# Designing a minibinder for the RQC P-site tRNA stabilizing factor

The target is the RQC P-site tRNA stabilizing factor from Aquificota.

Target sequence: MRLDKFLKISRLLKRRTLAAQACKLRAVKVNGLEARASKQVKEGDTLELDMASVYLKVKVERVPQGPVRRKDAHTLYSLLEERKKDWREESWE

Starting binder sequence: EESSSSEEDEKLERQLQQAVLLYLYLNDNDDDEGSREALREVERRIRRLIRRVEERGLAQYERFREPIDLFEDAVSD

The two are predicted to dock like this:
């Protein structure tokens, strides 16, 4: 499954276009390496989302064949790390 | 002391990427007045960062052009 599709169906990001944009902005890593939106995601992969408002690190638990119900989206991954960021306090210079 | 131009370019690249990413994320949340205020603040910041990228002659490099293009697409109606 493509990385951008996985990010959307897992509800780690709301929209597939946002997921693709995050990849273009090098905010997403697969197993420690920056990844393109087309990268194939596999069970056991570690994903890092370095978003301006939050950092997430997750382990891919399963890759479904198609769409999943919203209530089941959290079963696709396990949360390894989460750090909230205060972008208003970050240096912008 | 002065950092090398490479280190300053990398910092500017990350600032731009993070600012554009924040803009895209906030723009995807269409809920309240707080989000609109935040969008205007981030937009002003991005335009300042773009100016710095252009002043440094960096706008032709892919790592800078991609975030700039994504931002400009997002603000166009």
């Amino acid at each position: 499954m493509r990385l951008d599709k996985f990010l959307k169906i897992s509800r780690l990001l709301k929209r597939r276009t946002l997921a693709a944009q995050a990849c273009k902005l090098r905010a997403v890593k697969v197993n420690g390496l920056e990844a393109r939106a087309s990268k194939q995601v596999k069970e056991g992969d570690t994903l890092e989302l370095d978003m301006a408002s939050v950092y997430l690190k997750v382990k891919v638990e399963r890759v479904p064949q198609g769409p999943v119900r919203r209530k089941d989206a959290h079963t696709l991954y396990s949360l390894l790390e989460e750090r909230k960021k205060d972008w208003r306090e970050e240096s912008w210079e | 002391e002065e950092s090398s131009s490479s280190e300053e370019d990398e910092k500017l690249e990350r600032q731009l990427q993070q600012a554009v990413l924040l803009y895209l994320y906030l723009n995807d949340n269409d809920d309240d007045e707080g989000s609109r205020e935040a969008l205007r603040e981030v937009e002003r910041r991005i335009r300042r960062l773009i100016r710095r990228v252009e002043e440094r002659g960096l706008a032709q490099y892919e790592r800078f052009r991609e975030p700039i293009d994504l931002f400009e697409d997002a603000v166009s109606d």

All structures and binding outcomes here come from computer prediction, and none has been tested in an experiment.

## Around the target's Q21, L25 and R26

Step 1 makes the replacements L24H, E66I and P67F in the starting binder, the first incumbent. Binder L24 rests on target Q21, E66 grazes target K24, and P67 lies against target L25. The combination is expected to hurt badly. No reliable bound arrangement emerges, so the damage cannot be traced to any one replacement.

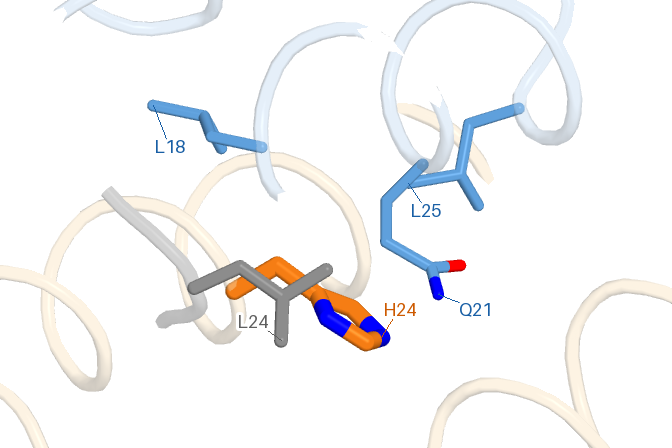
L24H beside target L18, Q21 and L25, with the old side chain in gray, the new one in orange and target residues in blue. In every panel, a dashed line is a polar contact in that particular model; a bond that most other predictions lack is treated as absent in the text.

Step 2 tries L24Y, R45W and L70Y. Binder L24 and L70 both meet target Q21, and L70 also reaches target L25, while R45 lies on target W92 and hydrogen-bonds to its backbone. This set is also expected to hurt severely, and again the model cannot place the binder with confidence. The aromatic rings may be too bulky for these sites.

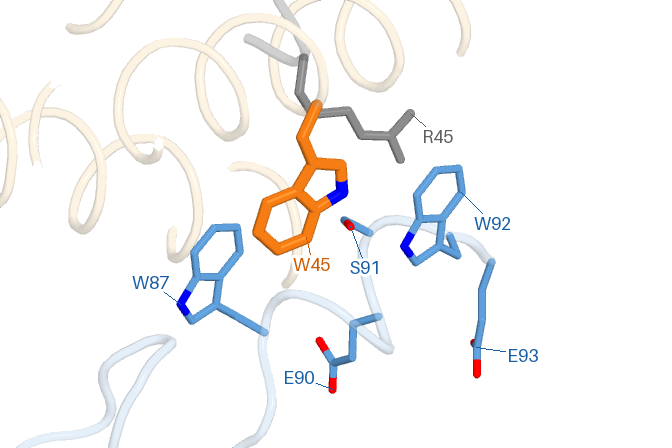
R45W with target W87, E90, S91, W92 and E93.

Step 3 is Q17R alone, at a glutamine in the binder's first helix that only brushes target L25 and R26. It is expected to help, and the variant becomes the incumbent. R17 lies along both residues and hydrogen-bonds to the L25 backbone. Its long side chain probably gains enough contact to outweigh the nearby positive charge of R26. Elsewhere, binder E41 engages target W87 and forms a salt bridge with R88, while binder P67 loosens from target L25.

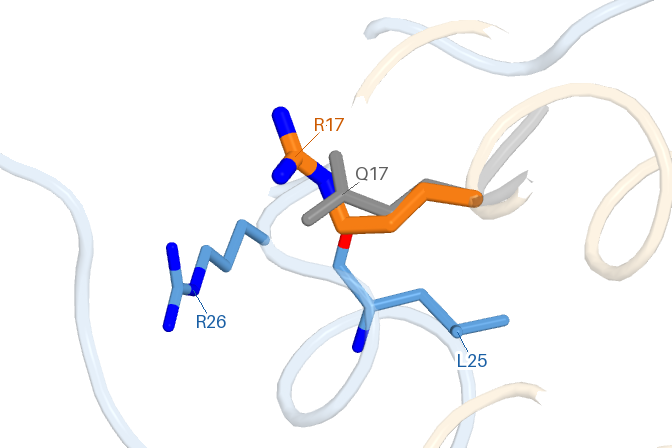
Q17R next to target L25 and R26.

Step 4 alters the third helix with R63Y, E66K and P67L. In the incumbent, R63 has no lasting contact, E66 rests on target K24, and P67 skims target L25. These replacements are expected to hurt. Y63 and L67 hardly reach the target, K66 leaves K24, and binder L22 loses target A52. Repulsion between the two lysines is a plausible contributor, though E66K is not tested alone.

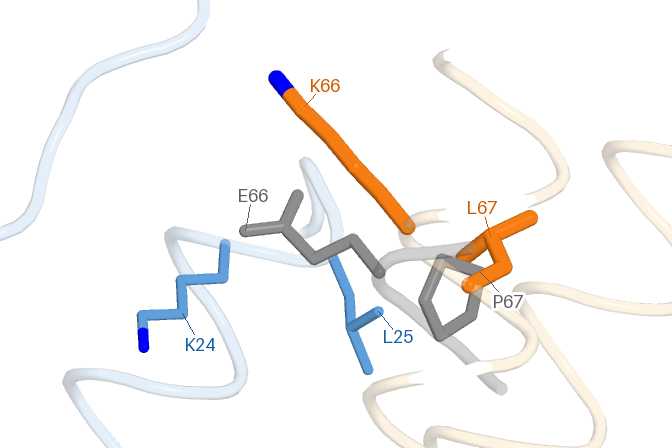
E66K and P67L near target K24 and L25.

## From the periphery to the target's M51

Step 5, R52Q, replaces a second-helix arginine that makes no persistent contact with the target. It is expected to make little difference, and the incumbent stands. The glutamine also stays clear of the target, which probably explains the tolerance.

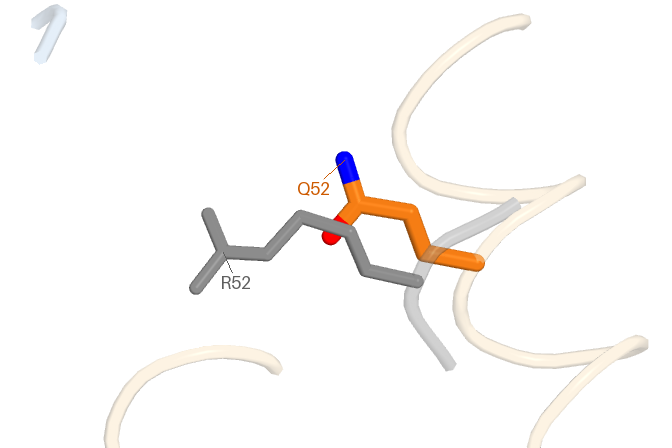
R52Q, with no target residue near enough to be drawn.

Step 6 is D28A. The binder's aspartate sits against target R15 and L18 and forms a salt bridge with R15. Predicted binding is essentially unchanged, so D28 stays. Alanine gives up the bridge and only grazes both residues, suggesting that this ion pair contributes little, as is common when water competes for the charges.

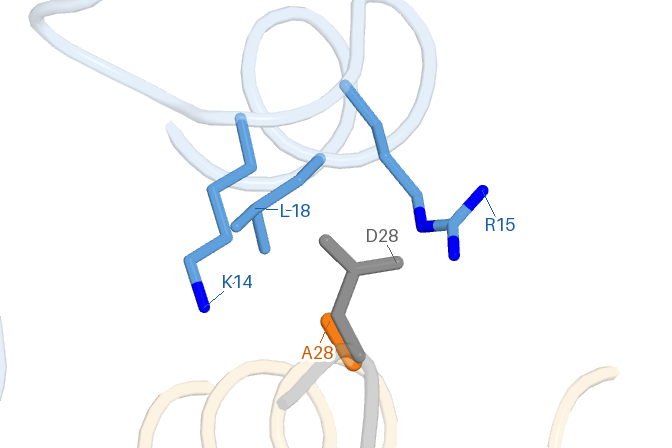
D28A with target K14, R15 and L18.

Step 7 makes L21V, where the binder's leucine contacts target A22, L25, A27 and M51. The replacement is expected to help and joins Q17R in the incumbent. Valine keeps only L25 and M51, but its neighbors gain: binder L22 reaches target S53, and binder Y25 settles onto target L13 and V54. The shorter side chain may let the helix seat more closely, so that less contact at one position allows a better fit overall.

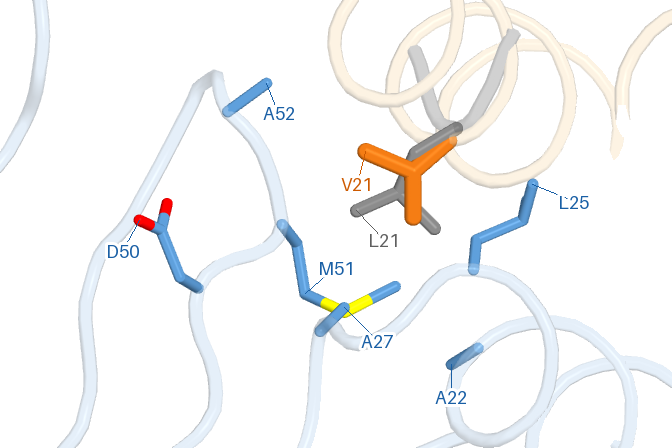
L21V among target A22, L25, A27, D50, M51 and A52.

Step 8 combines K11R, Q18R and E72R. Binder K11 and E72 have no stable partners on the target, and Q18 just reaches target A52. The net effect is expected to be negligible, and none is kept. R11 and R72 remain unengaged, whereas R18 rests on A52 and forms salt bridges with target D50 and E90. The positive charge of target K85 nearby may offset that gain, as may the accompanying replacements.

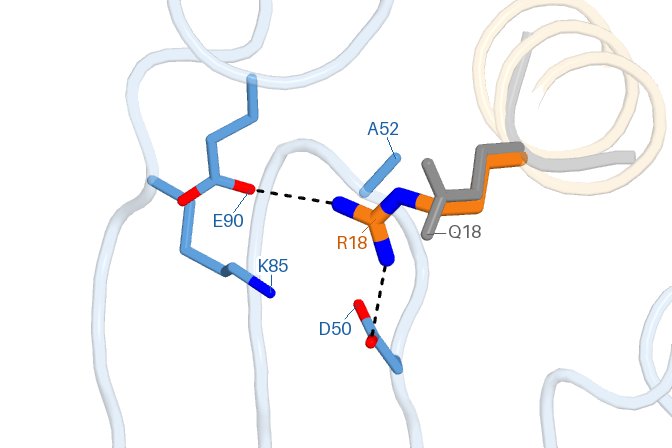
Q18R with target D50, A52, K85 and E90.

## The target's W87 and W92

Step 9 introduces L24M, E41L and V42H. Binder L24 touches target Q21, E41 and V42 both lie against target W87, and E41 pairs with target R88. Together they are expected to hurt greatly. M24 keeps Q21, but L41 loses the target and H42 shifts to W92. Although binder L26 picks up W87 and binder R48 pairs with target E93, disturbing the second helix's hold on W87 and R88 is a likely cost.

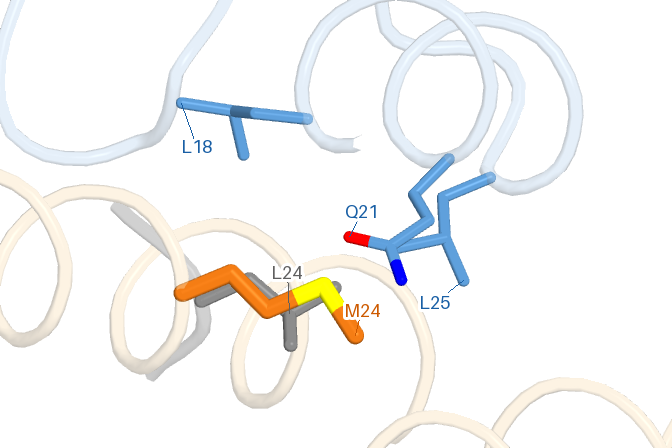
L24M near target L18, Q21 and L25.

Step 10 tests R45I, removing the binder arginine that lies on target W92. On this incumbent it is expected to hurt substantially. I45 finds no lasting contact, and the second helix shifts: binder A38 and V42 leave target W87, E37 takes over the R88 salt bridge from E41, and E41 moves onto W92. The penalty seems to come from this rearrangement, which could depend on the surrounding sequence.

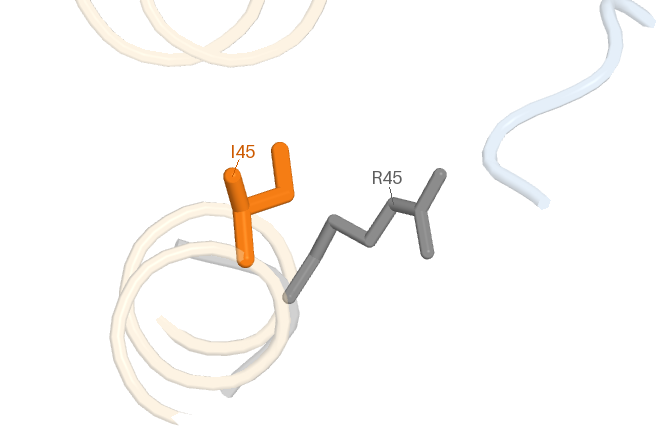
R45I, with the old binder laid onto the new pose and no target residue close enough to show.

## Along the first helix and its neighbors

Step 11 makes Y25M, V42K and L70I. Binder Y25 covers target L13, M51 and V54, V42 meets target W87, and L70 meets target K24 and L25. The trio is expected to hurt considerably. M25 trades V54 for target L18, while K42 and I70 retain their predecessors' partners. Binder L22 loses target S53, and E41 loses W87 and R88. Both the missing ring and a new charge against tryptophan could be responsible.

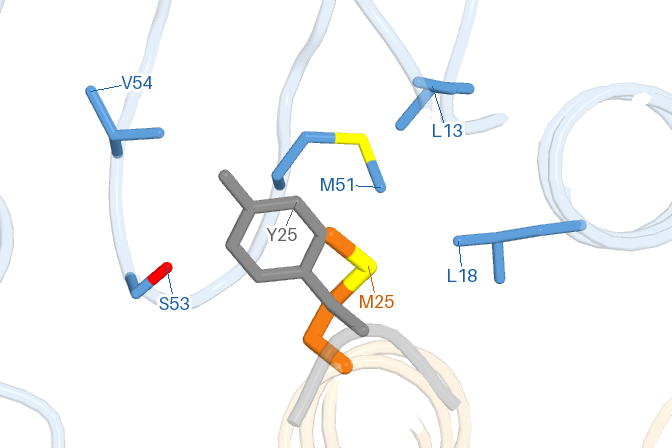
Y25M with target L13, L18, M51, S53 and V54.

Step 12 brings in R17W, V21I and L24K. Binder R17 lies along target L25 and R26, V21 against L25 and M51, and L24 against Q21. These are expected to hurt sharply, leaving no dependable model of the complex. All three add bulk or length to the same helix face, so crowding is possible, but there are no trustworthy contacts to confirm it.

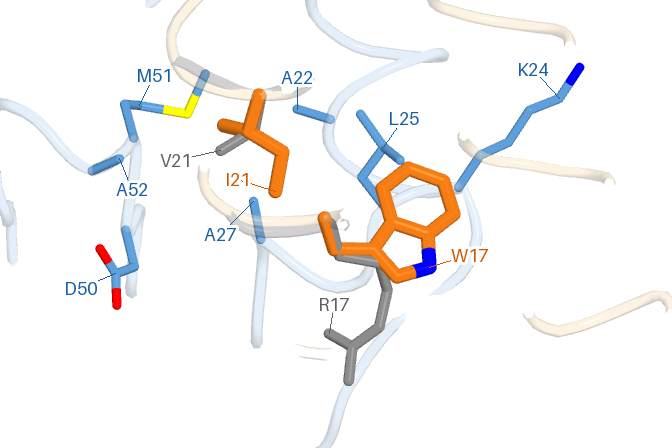
V21I and R17W, laid onto the earlier design's pose, with target A22, K24, L25, A27, D50, M51 and A52.

Step 13 consists of E13A, L26E and L70K. Binder E13 forms a salt bridge with target R26, L26 brushes target W87, and L70 rests on target K24 and L25. The variant is expected to hurt by a wide margin. A13 loses the bridge, E26 merely skims target S53, and K70 leaves L25 to lie against Q21 and K24. Lost charge pairing and lost hydrophobic contact may both matter.

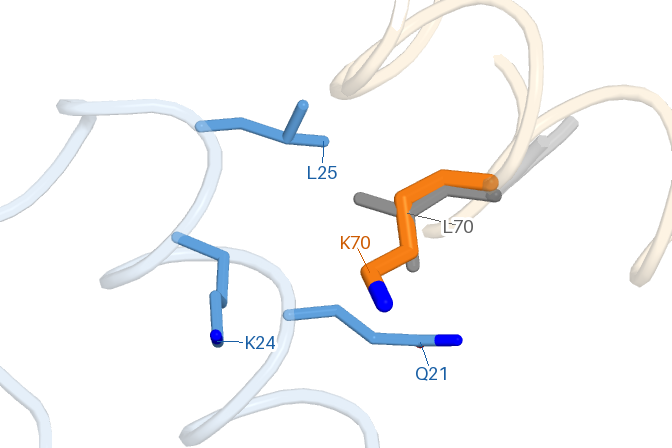
L70K beside target Q21, K24 and L25.

Step 14 combines Q18R, R45I and R52Q. Binder Q18 lightly touches target A52, R45 lies on target W92, and R52 has no stable contact. This combination is expected to help, and all three pass into the incumbent. R18 bridges target D50 and E90 and now lies against W92 as well as A52. I45 holds W92, Q52 grazes target E93, and binder Q15 hydrogen-bonds to the backbone of target S91.

None of these replacements helps in its earlier appearance, and R45I alone is expected to hurt badly. Perhaps R18 steadies W92 where the shorter isoleucine can reach it, but the credit belongs to the combination.

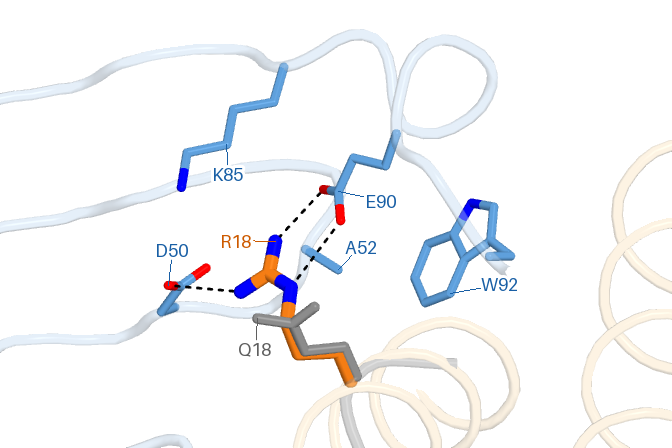
Q18R with target D50, A52, K85, E90 and W92.

Step 15 is V20I, which adds a carbon to a binder side chain resting on target L25. It is expected to hurt markedly, so valine remains. I20 still meets L25, but binder Q15 loses its hydrogen bond, and E37 displaces E41 at target W87 and R88. The extra bulk may nudge the whole binder, with consequences far from the replacement.

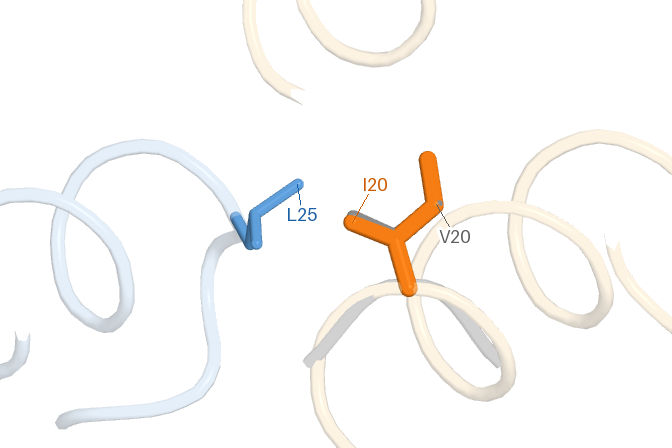
V20I against target L25.

Step 16, D28E, lengthens the binder aspartate that touches target R15 and L18 and pairs with R15. It is expected to neither help nor hurt, and the incumbent is retained. Glutamate reproduces the same contacts. Together with D28A, this suggests a position that is undemanding about both length and charge.

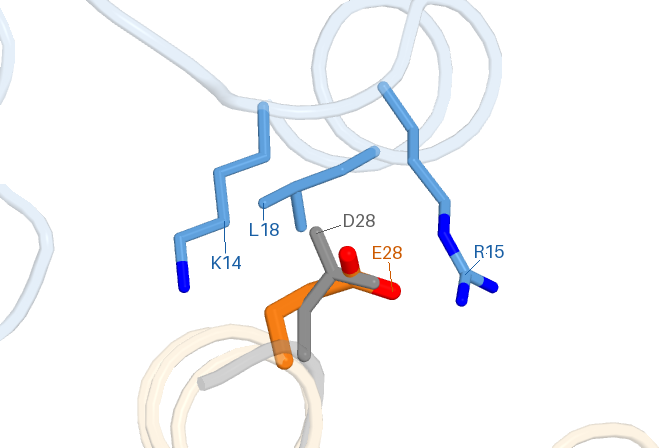
D28E with target K14, R15 and L18.

## What the target asks of a binder

The best design is the incumbent from step 14, carrying Q17R, Q18R, L21V, R45I and R52Q. It is predicted to bind far better than the starting binder, through a confidently modelled interface.

Final binder sequence: EESSSSEEDEKLERQLRRAVVLYLYLNDNDDDEGSREALREVERIIRRLIRQVEERGLAQYERFREPIDLFEDAVSD

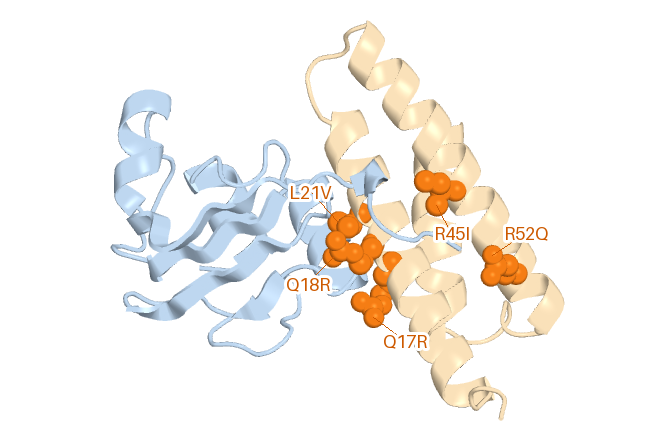
The final complex, with the target in pale blue, the binder in pale orange and side chains that differ from the start as orange spheres.

The predictions favor a closely fitted, largely hydrophobic first helix. Binder positions 20 and 21, against target L25 and M51, do best with compact valines, and enlarging position 20 is costly. Binder L22 spans target A52, S53, W87 and W92, while Y25 covers target L13, M51 and V54. Arginine suits binder position 17, where it reaches the target's L25 backbone.

At the target's tryptophans, the favored arrangement has binder A38, E41 and V42 on W87, with E41 paired to target R88. Binder I45 on W92 is favored only in company with R18, which bridges target D50 and E90, and Q52. Binder position 28 is tolerant.

The predictions disfavor changes that pull E41 away from W87 and R88. Every variant that replaces binder L24, V42 or L70 is also expected to hurt greatly. Those replacements always come in groups, so the individual evidence is weaker, but the safer choice is to keep these side chains aliphatic and avoid rings or charges there.